Biochemist: An arginine on a helix marks this site on our target, a bacterial NYN domain-containing protein. The binder is a nanobody, numbered sequentially along its chain.

The target is: MNPHYIIDGYNFIYDIPRFRKAMDTTLELSRELLVSFLRGYLSVHKVKITLVFDGDAKSINQPQFRSDVRMSVVYSKYPQKADDLIKQIIERQKNKKSLFLVSKDTELITFSKHHGANVIAPFQFFSLAESHAGQDMMDQKYNPTLSEAELTEWLKIFGEDKSDSDDQQ

The starting nanobody is: QVQLVETGGGLVQPGGSLKLSCAASGSSIDDYWMGWYRQAPGKQRELVATMLSEDNTQSEDSVKGRFTISRDNAKNTVYLQMNSLKPEDTAVYYCNAWDFLDDFKDYWGQGTQVTVSS

The predicted pose of the binder on its target:
């Protein structure tokens, strides 16, 4: 079976400097960059991703993302939080052998292992994804180095830039 | 995918009780977060009570202690027991199922009218 990753969204963002820095601008930018990164991962890997964020406590309407067979971006539904949703998904998934929690939250890790799911830390997932993307980039003509100007341009041209594994400066 | 049908609404005097039912078909209610919402004329639809997982429930402050959400898995049905009804409880009551496993979409019933006449 192909892996199914359940990603604790803000936990992932806080653990990875590139995404954490985008949060200084807006939460929306950080989420968009993470989604773009994960879509790049999906383009070269046969996996399923469920990315979970906390929902807006003031609204019964949640942001809607177009459904994709391989990637769902989901907000928890008030009054429940992202942790509640992640636990329910893990508990109810039929195939635990290919199910992976991506989080550093100790309570979620303990819950996930108890229910037979695998666990991987955000930085471990990110490192593996960057390594594989870097391999693909070396097979194509990529610029191996990113400056501050290139990082700024990448942030502007979200979703069209290659998912390059370059030195982040 | 899941279809929801509410029953049990009607006209009741202040202080009275009603029990609403939400019969689900097409899918098991175990795969959804189930909830009751209401909408009074001129107001936005609001959450009344929700069922987190199995037996975890939460009610909004305006109905806490008076309304209780429950389920019967054998009948694939969710209930809202409404006690000590007040005129301000007059609304259309909607059953909601939110798919937390597959499509992450809301499914709504057609609603049932509850009228508490003074």
């Amino acid at each position: 079976m192909n892996p199914h990753y359940i990603i604790d969204g803000y936990n992932f963002i806080y653990d990875i400097p590139r995404f954490r820095k985008a949060m200084d601008t807006t939460l929306e930018l950080s989420r968009e960059l993470l989604v773009s990164f994960l879509r790049g991962y999906l383009s070269v890997h046969k996996v399923k991703i469920t990315l979970v964020f906390d929902g807006d406590a003031k609204s019964i309407n949640q942001p809607q993302f177009r459904s994709d067979v391989r990637m769902s971006v989901v907000y928890s539904k008030y009054p429940q939080k992202a942790d509640d949703l992640i636990k329910q998904i893990i508990e109810r998934q039929k195939n635990k052998k290919s199910l992976f929690l991506v989080s550093k939250d100790t309570e979620l890790i303990t819950f996930s292992k108890h229910h037979g799911a695998n666990v991987i830390a955000p930085f471990q997932f990110f490192s593996l994804a960057e390594s594989h993307a870097g391999q693909d980039m070396m097979d194509q003509k990529y610029n191996p180095t990113l400056s501050e100007a290139e990082l700024t341009e990448w942030l502007k041209i979200f979703g069209e830039d290659k998912s390059d594994s370059d030195d982040q400066q | 995918q899941v279809q929801l049908v509410e029953t049990g609404g009607g006209l009741v005097q202040p202080g009275g009780s009603l029990k609403l039912s939400c019969a689900a078909s097409g899918s098991s209610i175990d795969d959804y977060w189930m909830g009751w919402y209401r909408q009074a004329p001129g107001k936005q639809r609001e959450l009344v009570a929700t069922m987190l997982s199995e037996d975890n429930t939460q009610s909004e402050d305006s109905v806490k202690g008076r309304f209780t959400i429950s389920r019967d898995n054998a009948k694939n049905t969710v209930y809202l027991q409404m006690n000590s009804l007040k005129p301000e409880d007059t609304a259309v009551y909607y059953c909601n199922a939110w798919d937390f496993l597959d499509d992450f979409k809301d499914y709504w019933g057609q609603g049932t009218q509850v009228t508490v006449s003074s």

Structural biologist: Every structure here comes from a model, and every effect on binding is computed from those structures rather than measured. That arginine is the target's Arg92, which forms a salt bridge with the binder's Asp31. The binder's CDR3 covers target Val74, Leu85 and Ile89, while CDR2 faces the target loop from Lys77 to Gln80.

Biochemist: What happens with Leu52 to Tyr and Gln58 to Trp, in CDR2?

Structural biologist: The modelled interface improves. Tyr52 keeps leucine's contact with target Gln80 and adds a backbone hydrogen bond with Gln88. Trp58 lies against target Tyr78 and Pro79, where glutamine reached only the proline. Aromatic rings suit such neighbours, though either substitution could be responsible. This mutant becomes the baseline.

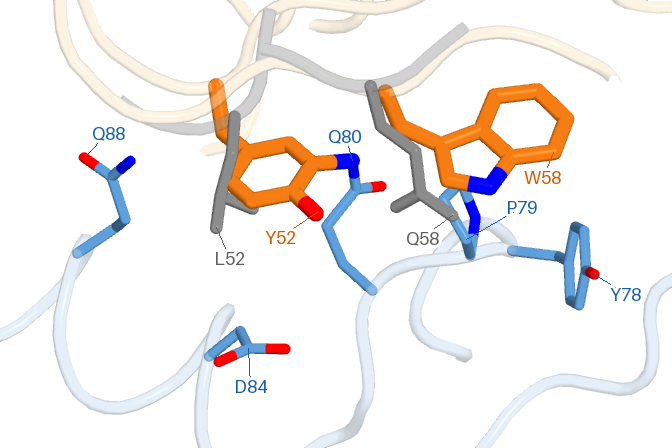
Leu52 to Tyr and Gln58 to Trp, old side chains gray and new orange, with target Tyr78, Pro79, Gln80 and Gln88 in blue. Each close-up shows one of several predicted models, with close polar atoms joined by dashes; the text counts only contacts that most of the models share.

Biochemist: And Ser28 to Thr with Asp30 to Gln, in CDR1?

Structural biologist: This mutant is more likely to bind, by the model. Position 28 goes from no stable contact to grazing target Arg92, while position 30 trades a backbone hydrogen bond with it for a light touch. Binder Leu101 also gains target Gln93, but these contacts hardly explain the gain. Both substitutions join the baseline.

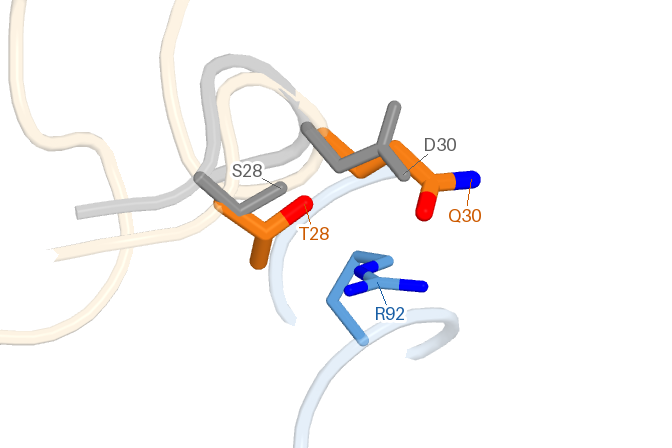
Ser28 to Thr and Asp30 to Gln beside target Arg92.

Biochemist: What about Gln30 to Glu and Asp31 to Glu?

Structural biologist: We expect a weaker binder, so the baseline stays. Glu30 regains the backbone hydrogen bond with target Arg92, and Glu31 preserves the salt bridge. Both look favorable, leaving the loss unexplained.

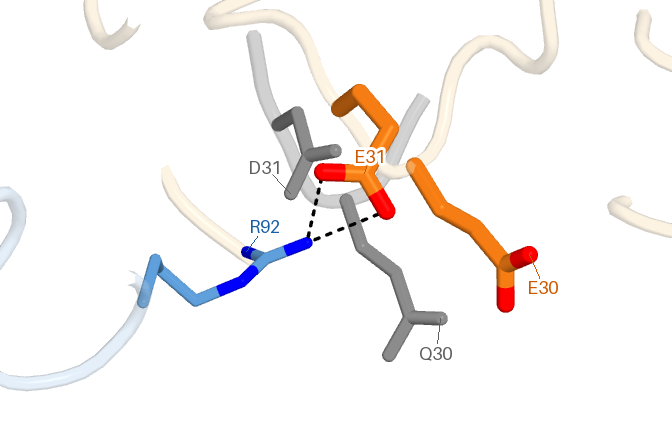
Gln30 to Glu and Asp31 to Glu near target Arg92.

Biochemist: How do Tyr52 to His and Ser53 to Tyr fare?

Structural biologist: Predicted binding is about unchanged. His52 hydrogen-bonds to target Gln80 but loses the backbone bond with Gln88. Tyr53 rests on target Lys87, Gln88 and Phe111, where serine only brushed Gln88. Gains and losses may cancel, and neither substitution is kept.

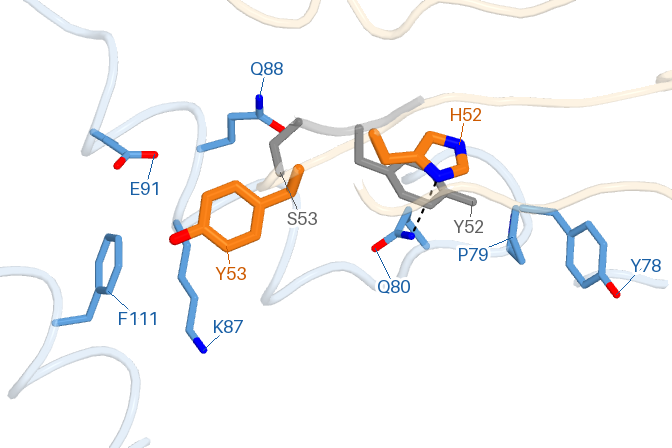
Tyr52 to His and Ser53 to Tyr, with target Gln80, Lys87, Gln88 and Phe111.

Biochemist: Take Trp33 to Asn in CDR1, with Asp102 to Tyr in CDR3.

Structural biologist: The pair is predicted to stabilize the complex greatly. Tryptophan lay across target Lys77, Gln80, Leu85 and Gln88, hydrogen-bonding to the last. Asn33 covers less but hydrogen-bonds to both glutamines. Tyr102 just reaches target Ser72, where aspartate had no lasting contact. A small amide probably suits this polar spot, although Tyr102 may contribute. Both enter the baseline.

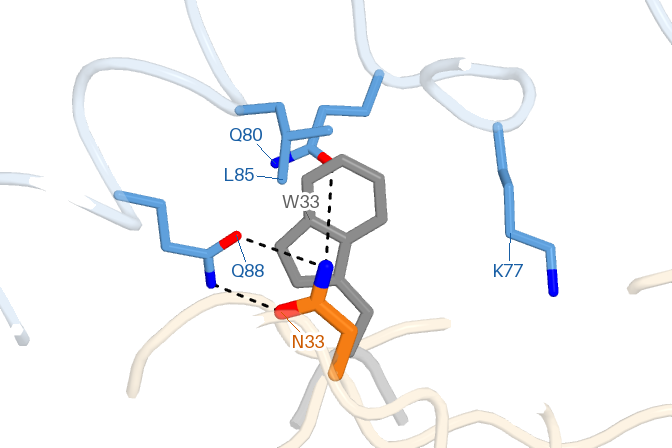
Trp33 to Asn among target Lys77, Gln80, Leu85 and Gln88.

Biochemist: What of Asp31 to Glu with Phe104 to Leu?

Structural biologist: The modelled interface holds roughly level. Glu31 loses the salt bridge and only skims target Arg92. In CDR3, Leu104 keeps target Val74 but exchanges Thr50 and Ser72 for Gln64. Binder Tyr52, Phe100 and Leu101 gain contacts on the target helix, perhaps compensating. The baseline is unchanged.

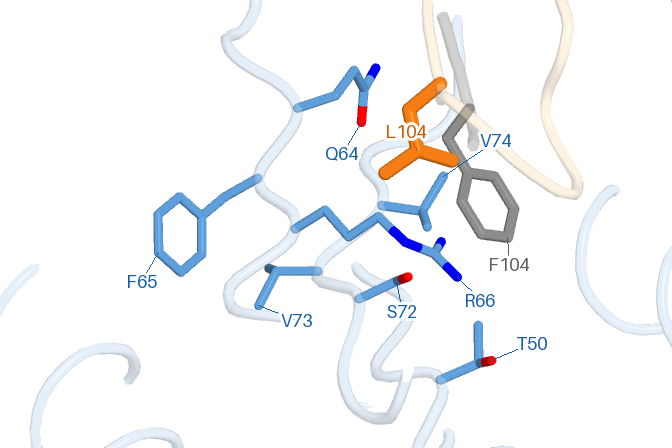
Phe104 to Leu, with target Thr50, Gln64, Ser72 and Val74.

Biochemist: And Asn33 to Tyr with Tyr52 to Leu?

Structural biologist: By the model, binding is less likely. Tyr33 leans on target Gln80 without either of asparagine's hydrogen bonds, and Leu52 shifts to target Pro79, giving up the backbone bond with Gln88. The lost polar pairing plausibly outweighs some new packing elsewhere.

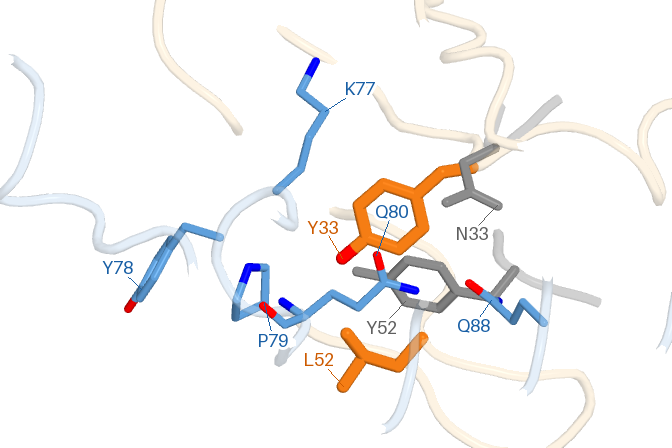
Asn33 to Tyr and Tyr52 to Leu near target Pro79, Gln80 and Gln88.

Biochemist: What do Phe100 to Arg and Phe104 to Tyr do in CDR3?

Structural biologist: This mutant is expected to be a far weaker binder. Phe100 sat against target Gln88 and Arg92, and Phe104 against the target's strands. The mutant cannot be placed reliably, so its contacts are unknown. Repulsion between the new arginine and target Arg92 is only a guess.

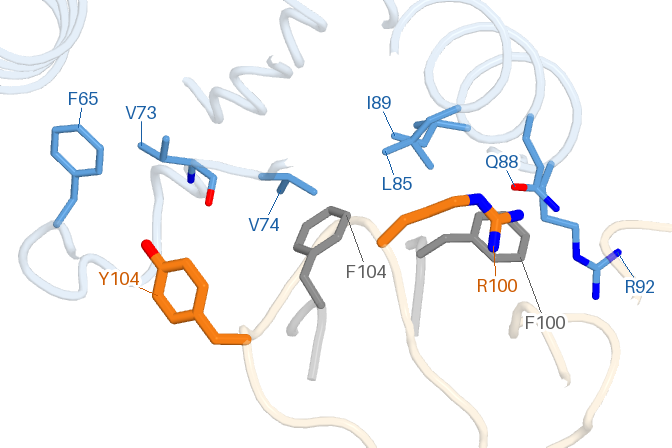
Phe100 to Arg and Phe104 to Tyr, overlaid on the baseline pose, with target Val74, Gln88 and Arg92.

Biochemist: How about Asp31 to Tyr, with the binder's Thr50 to Val?

Structural biologist: The modelled interface deteriorates sharply. Tyr31 replaces the salt bridge to target Arg92 with a backbone hydrogen bond, while CDR2 position 50 scarcely meets target Pro79 either way. Losing the charge may matter, but the bridge was lost earlier at no net cost, so the explanation is incomplete.

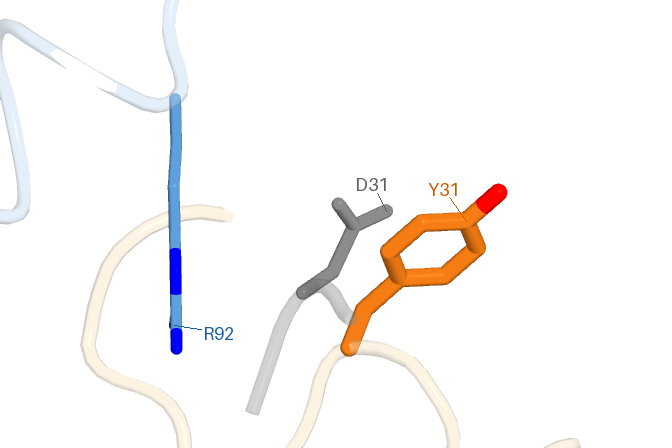
Asp31 to Tyr beside target Arg92.

Biochemist: And Trp98 to Asn with Leu101 to Val, in CDR3?

Structural biologist: They are predicted to destabilize the complex severely. Tryptophan spanned target Val74, Lys77 and Leu85, whereas asparagine reaches only Lys77. Val101 keeps target Arg92 but loses Gln93. Uncovering the hydrophobic patch is a likely cost.

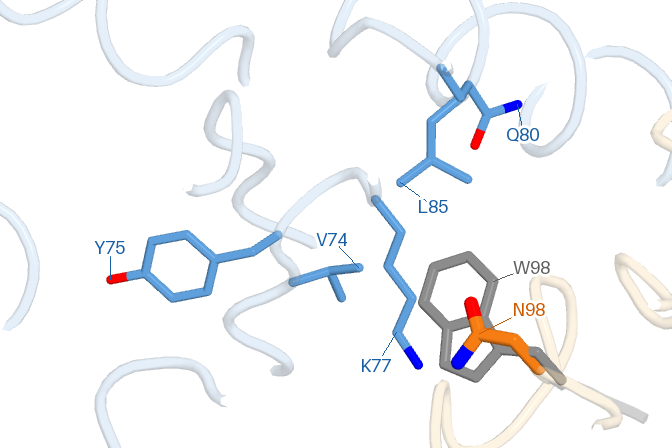
Trp98 to Asn, with target Val74, Lys77 and Leu85.

Biochemist: What follows from Phe100 to Leu and Asp106 to Leu?

Structural biologist: Weaker binding is expected. Leu100 adds target Leu85, Ile89 and a backbone hydrogen bond with Gln93. However, Leu106 in CDR3 merely rests against target Lys77, where aspartate formed a salt bridge, and binder Asp31 loses its bridge too. New hydrogen bonds elsewhere apparently fail to repay those losses.

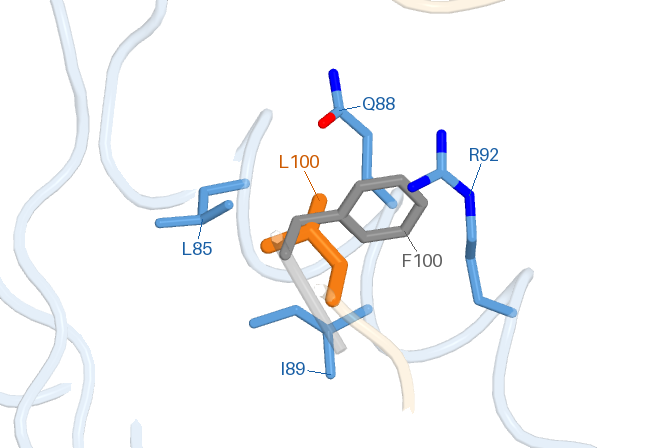
Phe100 to Leu among target Leu85, Gln88, Ile89 and Arg92.

Biochemist: And Leu101 to Ile with Asp106 to Ile?

Structural biologist: The model makes this mutant much less likely to bind. Ile101 retains target Arg92 but not Gln93, and Ile106 touches target Lys77 without pairing with its charge. That again suggests the lysine favors an acidic partner, though position 106 never changes alone.

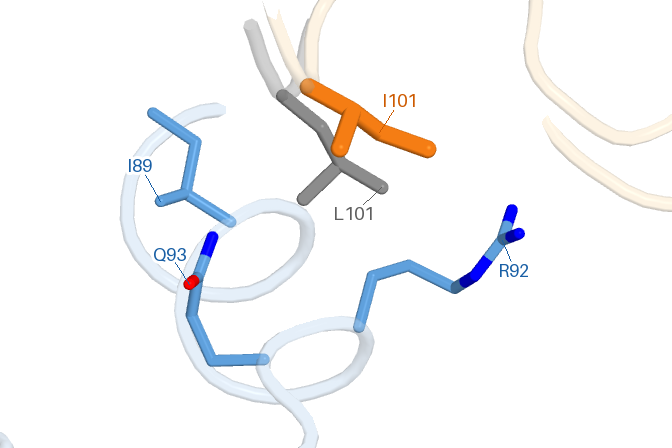
Leu101 to Ile near target Ile89, Arg92 and Gln93.

Biochemist: What about Tyr52 to Ser and Trp58 to Ser?

Structural biologist: A much weaker binder is expected. Ser52 loses target Gln80 and only grazes Gln88, while Ser58 keeps target Pro79 but loses Tyr78. Binder Ser53 and Glu54 pick up hydrogen bonds to target Gln88, yet these seem a poor replacement for the rings against the loop.

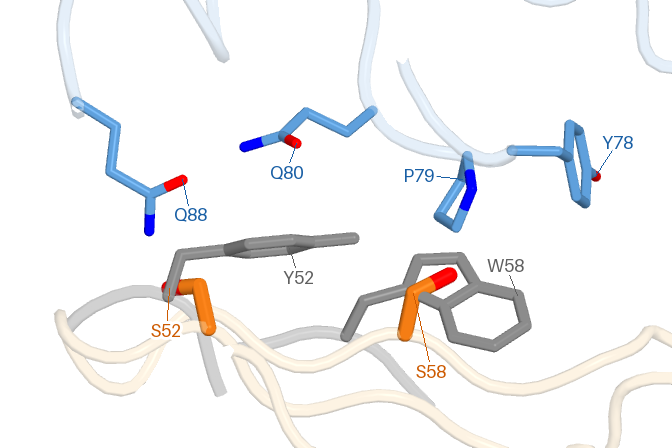
Tyr52 to Ser and Trp58 to Ser, with target Tyr78, Pro79, Gln80 and Gln88.

Biochemist: Consider Trp98 to Arg with Leu101 to Val.

Structural biologist: Here the modelled interface deteriorates. Arg98 hydrogen-bonds to the backbone of target Tyr75, but abandons Val74 and Leu85 and brings positive charge close to Lys77. Val101 again loses target Gln93. Since the Asn98 mutant shares that valine, arginine appears less damaging than asparagine, perhaps through its longer reach.

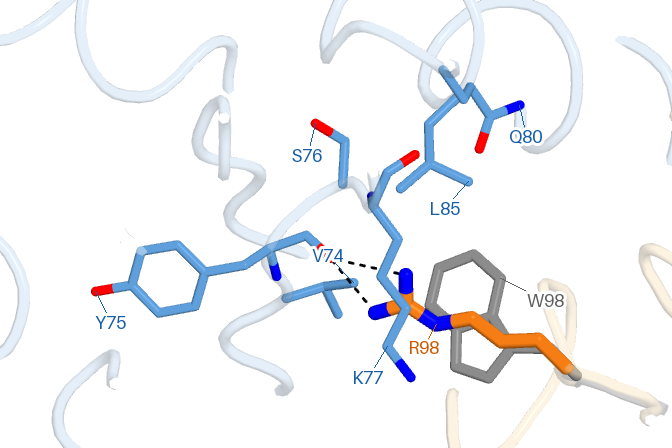
Trp98 to Arg beside target Val74, Tyr75, Lys77 and Leu85.

Biochemist: How do Tyr52 to Lys and Phe104 to Ile turn out?

Structural biologist: They are predicted to destabilize the complex greatly. Lys52 lies against target Gln88, without the backbone bond or the Gln80 contact. Ile104 holds only Val74 on the target's strands, and binder Asp31 loses its salt bridge. Reduced aromatic coverage at either position could contribute.

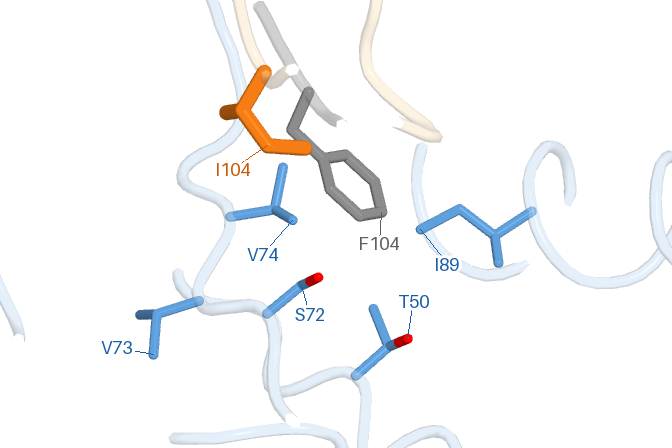
Phe104 to Ile, with target Thr50, Ser72 and Val74.

Biochemist: And Asp31 to Glu with Asn33 to Leu?

Structural biologist: Binding becomes far less likely, by the model. Glu31 loses its hold on target Arg92, and Leu33 only brushes target Gln80 and Gln88, its side chain unable to hydrogen-bond. Glu31 was tolerated alongside Leu104, which casts suspicion on Leu33 without isolating it.

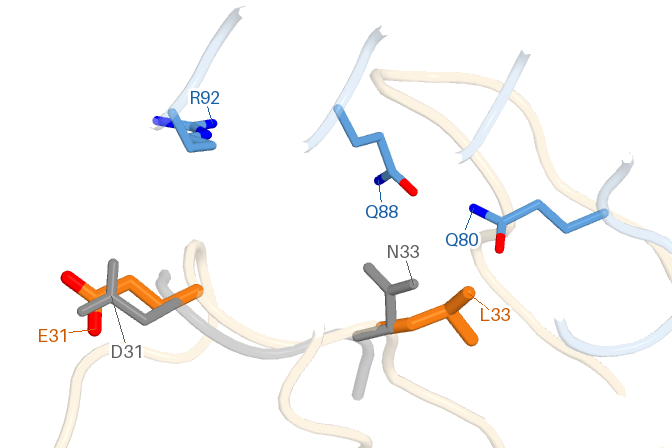
Asp31 to Glu and Asn33 to Leu near target Gln80, Gln88 and Arg92.

Biochemist: What happens with Thr28 to Ser and Asn33 to Arg?

Structural biologist: This is expected to be a weaker binder. Position 28 skims target Arg92 as before. Arg33 leaves the glutamines to lie along target Lys77 and hydrogen-bond to the backbone of Lys77 and Tyr78. It may be too long to bridge the glutamines as asparagine does.

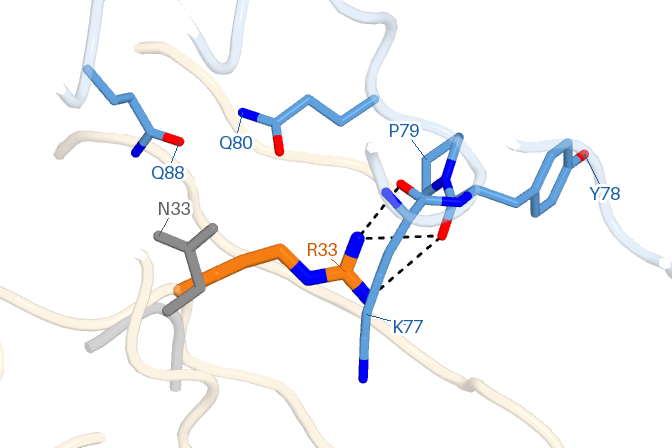
Asn33 to Arg, with target Lys77, Tyr78, Gln80 and Gln88.

Biochemist: And Asn33 to Trp with Trp58 to Gln?

Structural biologist: The modelled interface deteriorates greatly. Both restore starting residues: Trp33 regains its broad packing but loses the hydrogen bond to target Gln80, and Gln58 lets go of target Tyr78. Binder Tyr102 is still present, so it does not sustain the earlier gains without them.

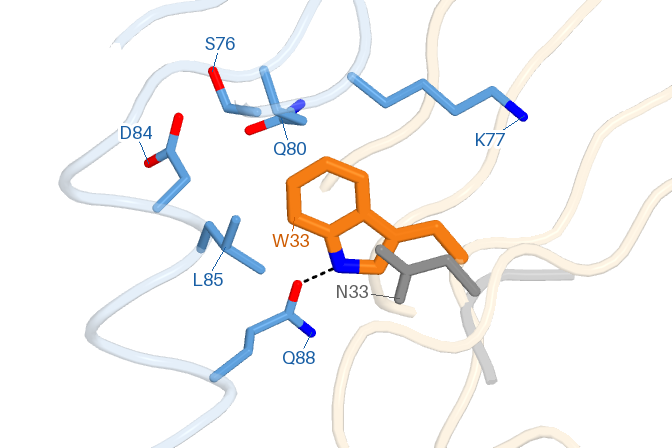
Asn33 to Trp among target Lys77, Gln80, Leu85 and Gln88.

Biochemist: Which design comes out best overall?

Structural biologist: The baseline carrying Ser28 to Thr, Asp30 to Gln, Trp33 to Asn, Leu52 to Tyr, Gln58 to Trp and Asp102 to Tyr. Its interface is confidently modelled, and it is expected to be a far stronger binder than the start.

Its sequence is: QVQLVETGGGLVQPGGSLKLSCAASGSTIQDYNMGWYRQAPGKQRELVATMYSEDNTWSEDSVKGRFTISRDNAKNTVYLQMNSLKPEDTAVYYCNAWDFLYDFKDYWGQGTQVTVSS

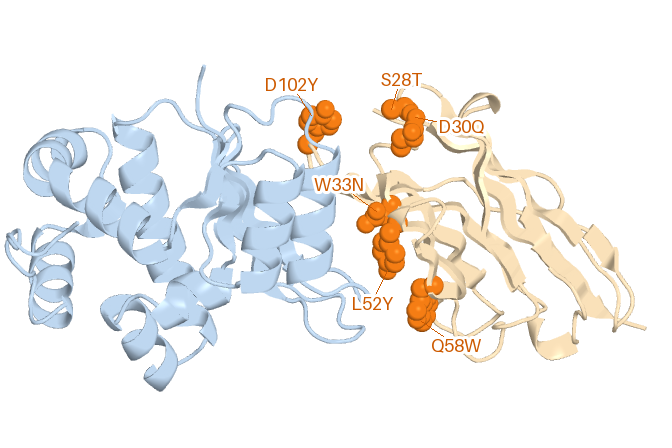
The whole final complex, target pale blue and binder pale orange, with side chains that differ from the start as orange spheres.

Biochemist: So what does this target want from a binder?

Structural biologist: The substitutions come in pairs, so individual preferences are inferences. The predictions favor a small amide at binder position 33, bridging target Gln80 and Gln88, and aromatic rings at 52 and 58 against the target's Tyr78 to Gln80 stretch. They favor a hydrophobic CDR3, with Trp98 over target Val74 and Leu85, Phe100 and Leu101 along target Arg92, and Phe104, or possibly leucine, on the strands. Aspartates at binder positions 31 and 106 complement target Arg92 and Lys77. The predictions discourage bulky or purely hydrophobic residues at 33, serines in place of the CDR2 rings, positive charges in place of interface aromatics, and removing either acid.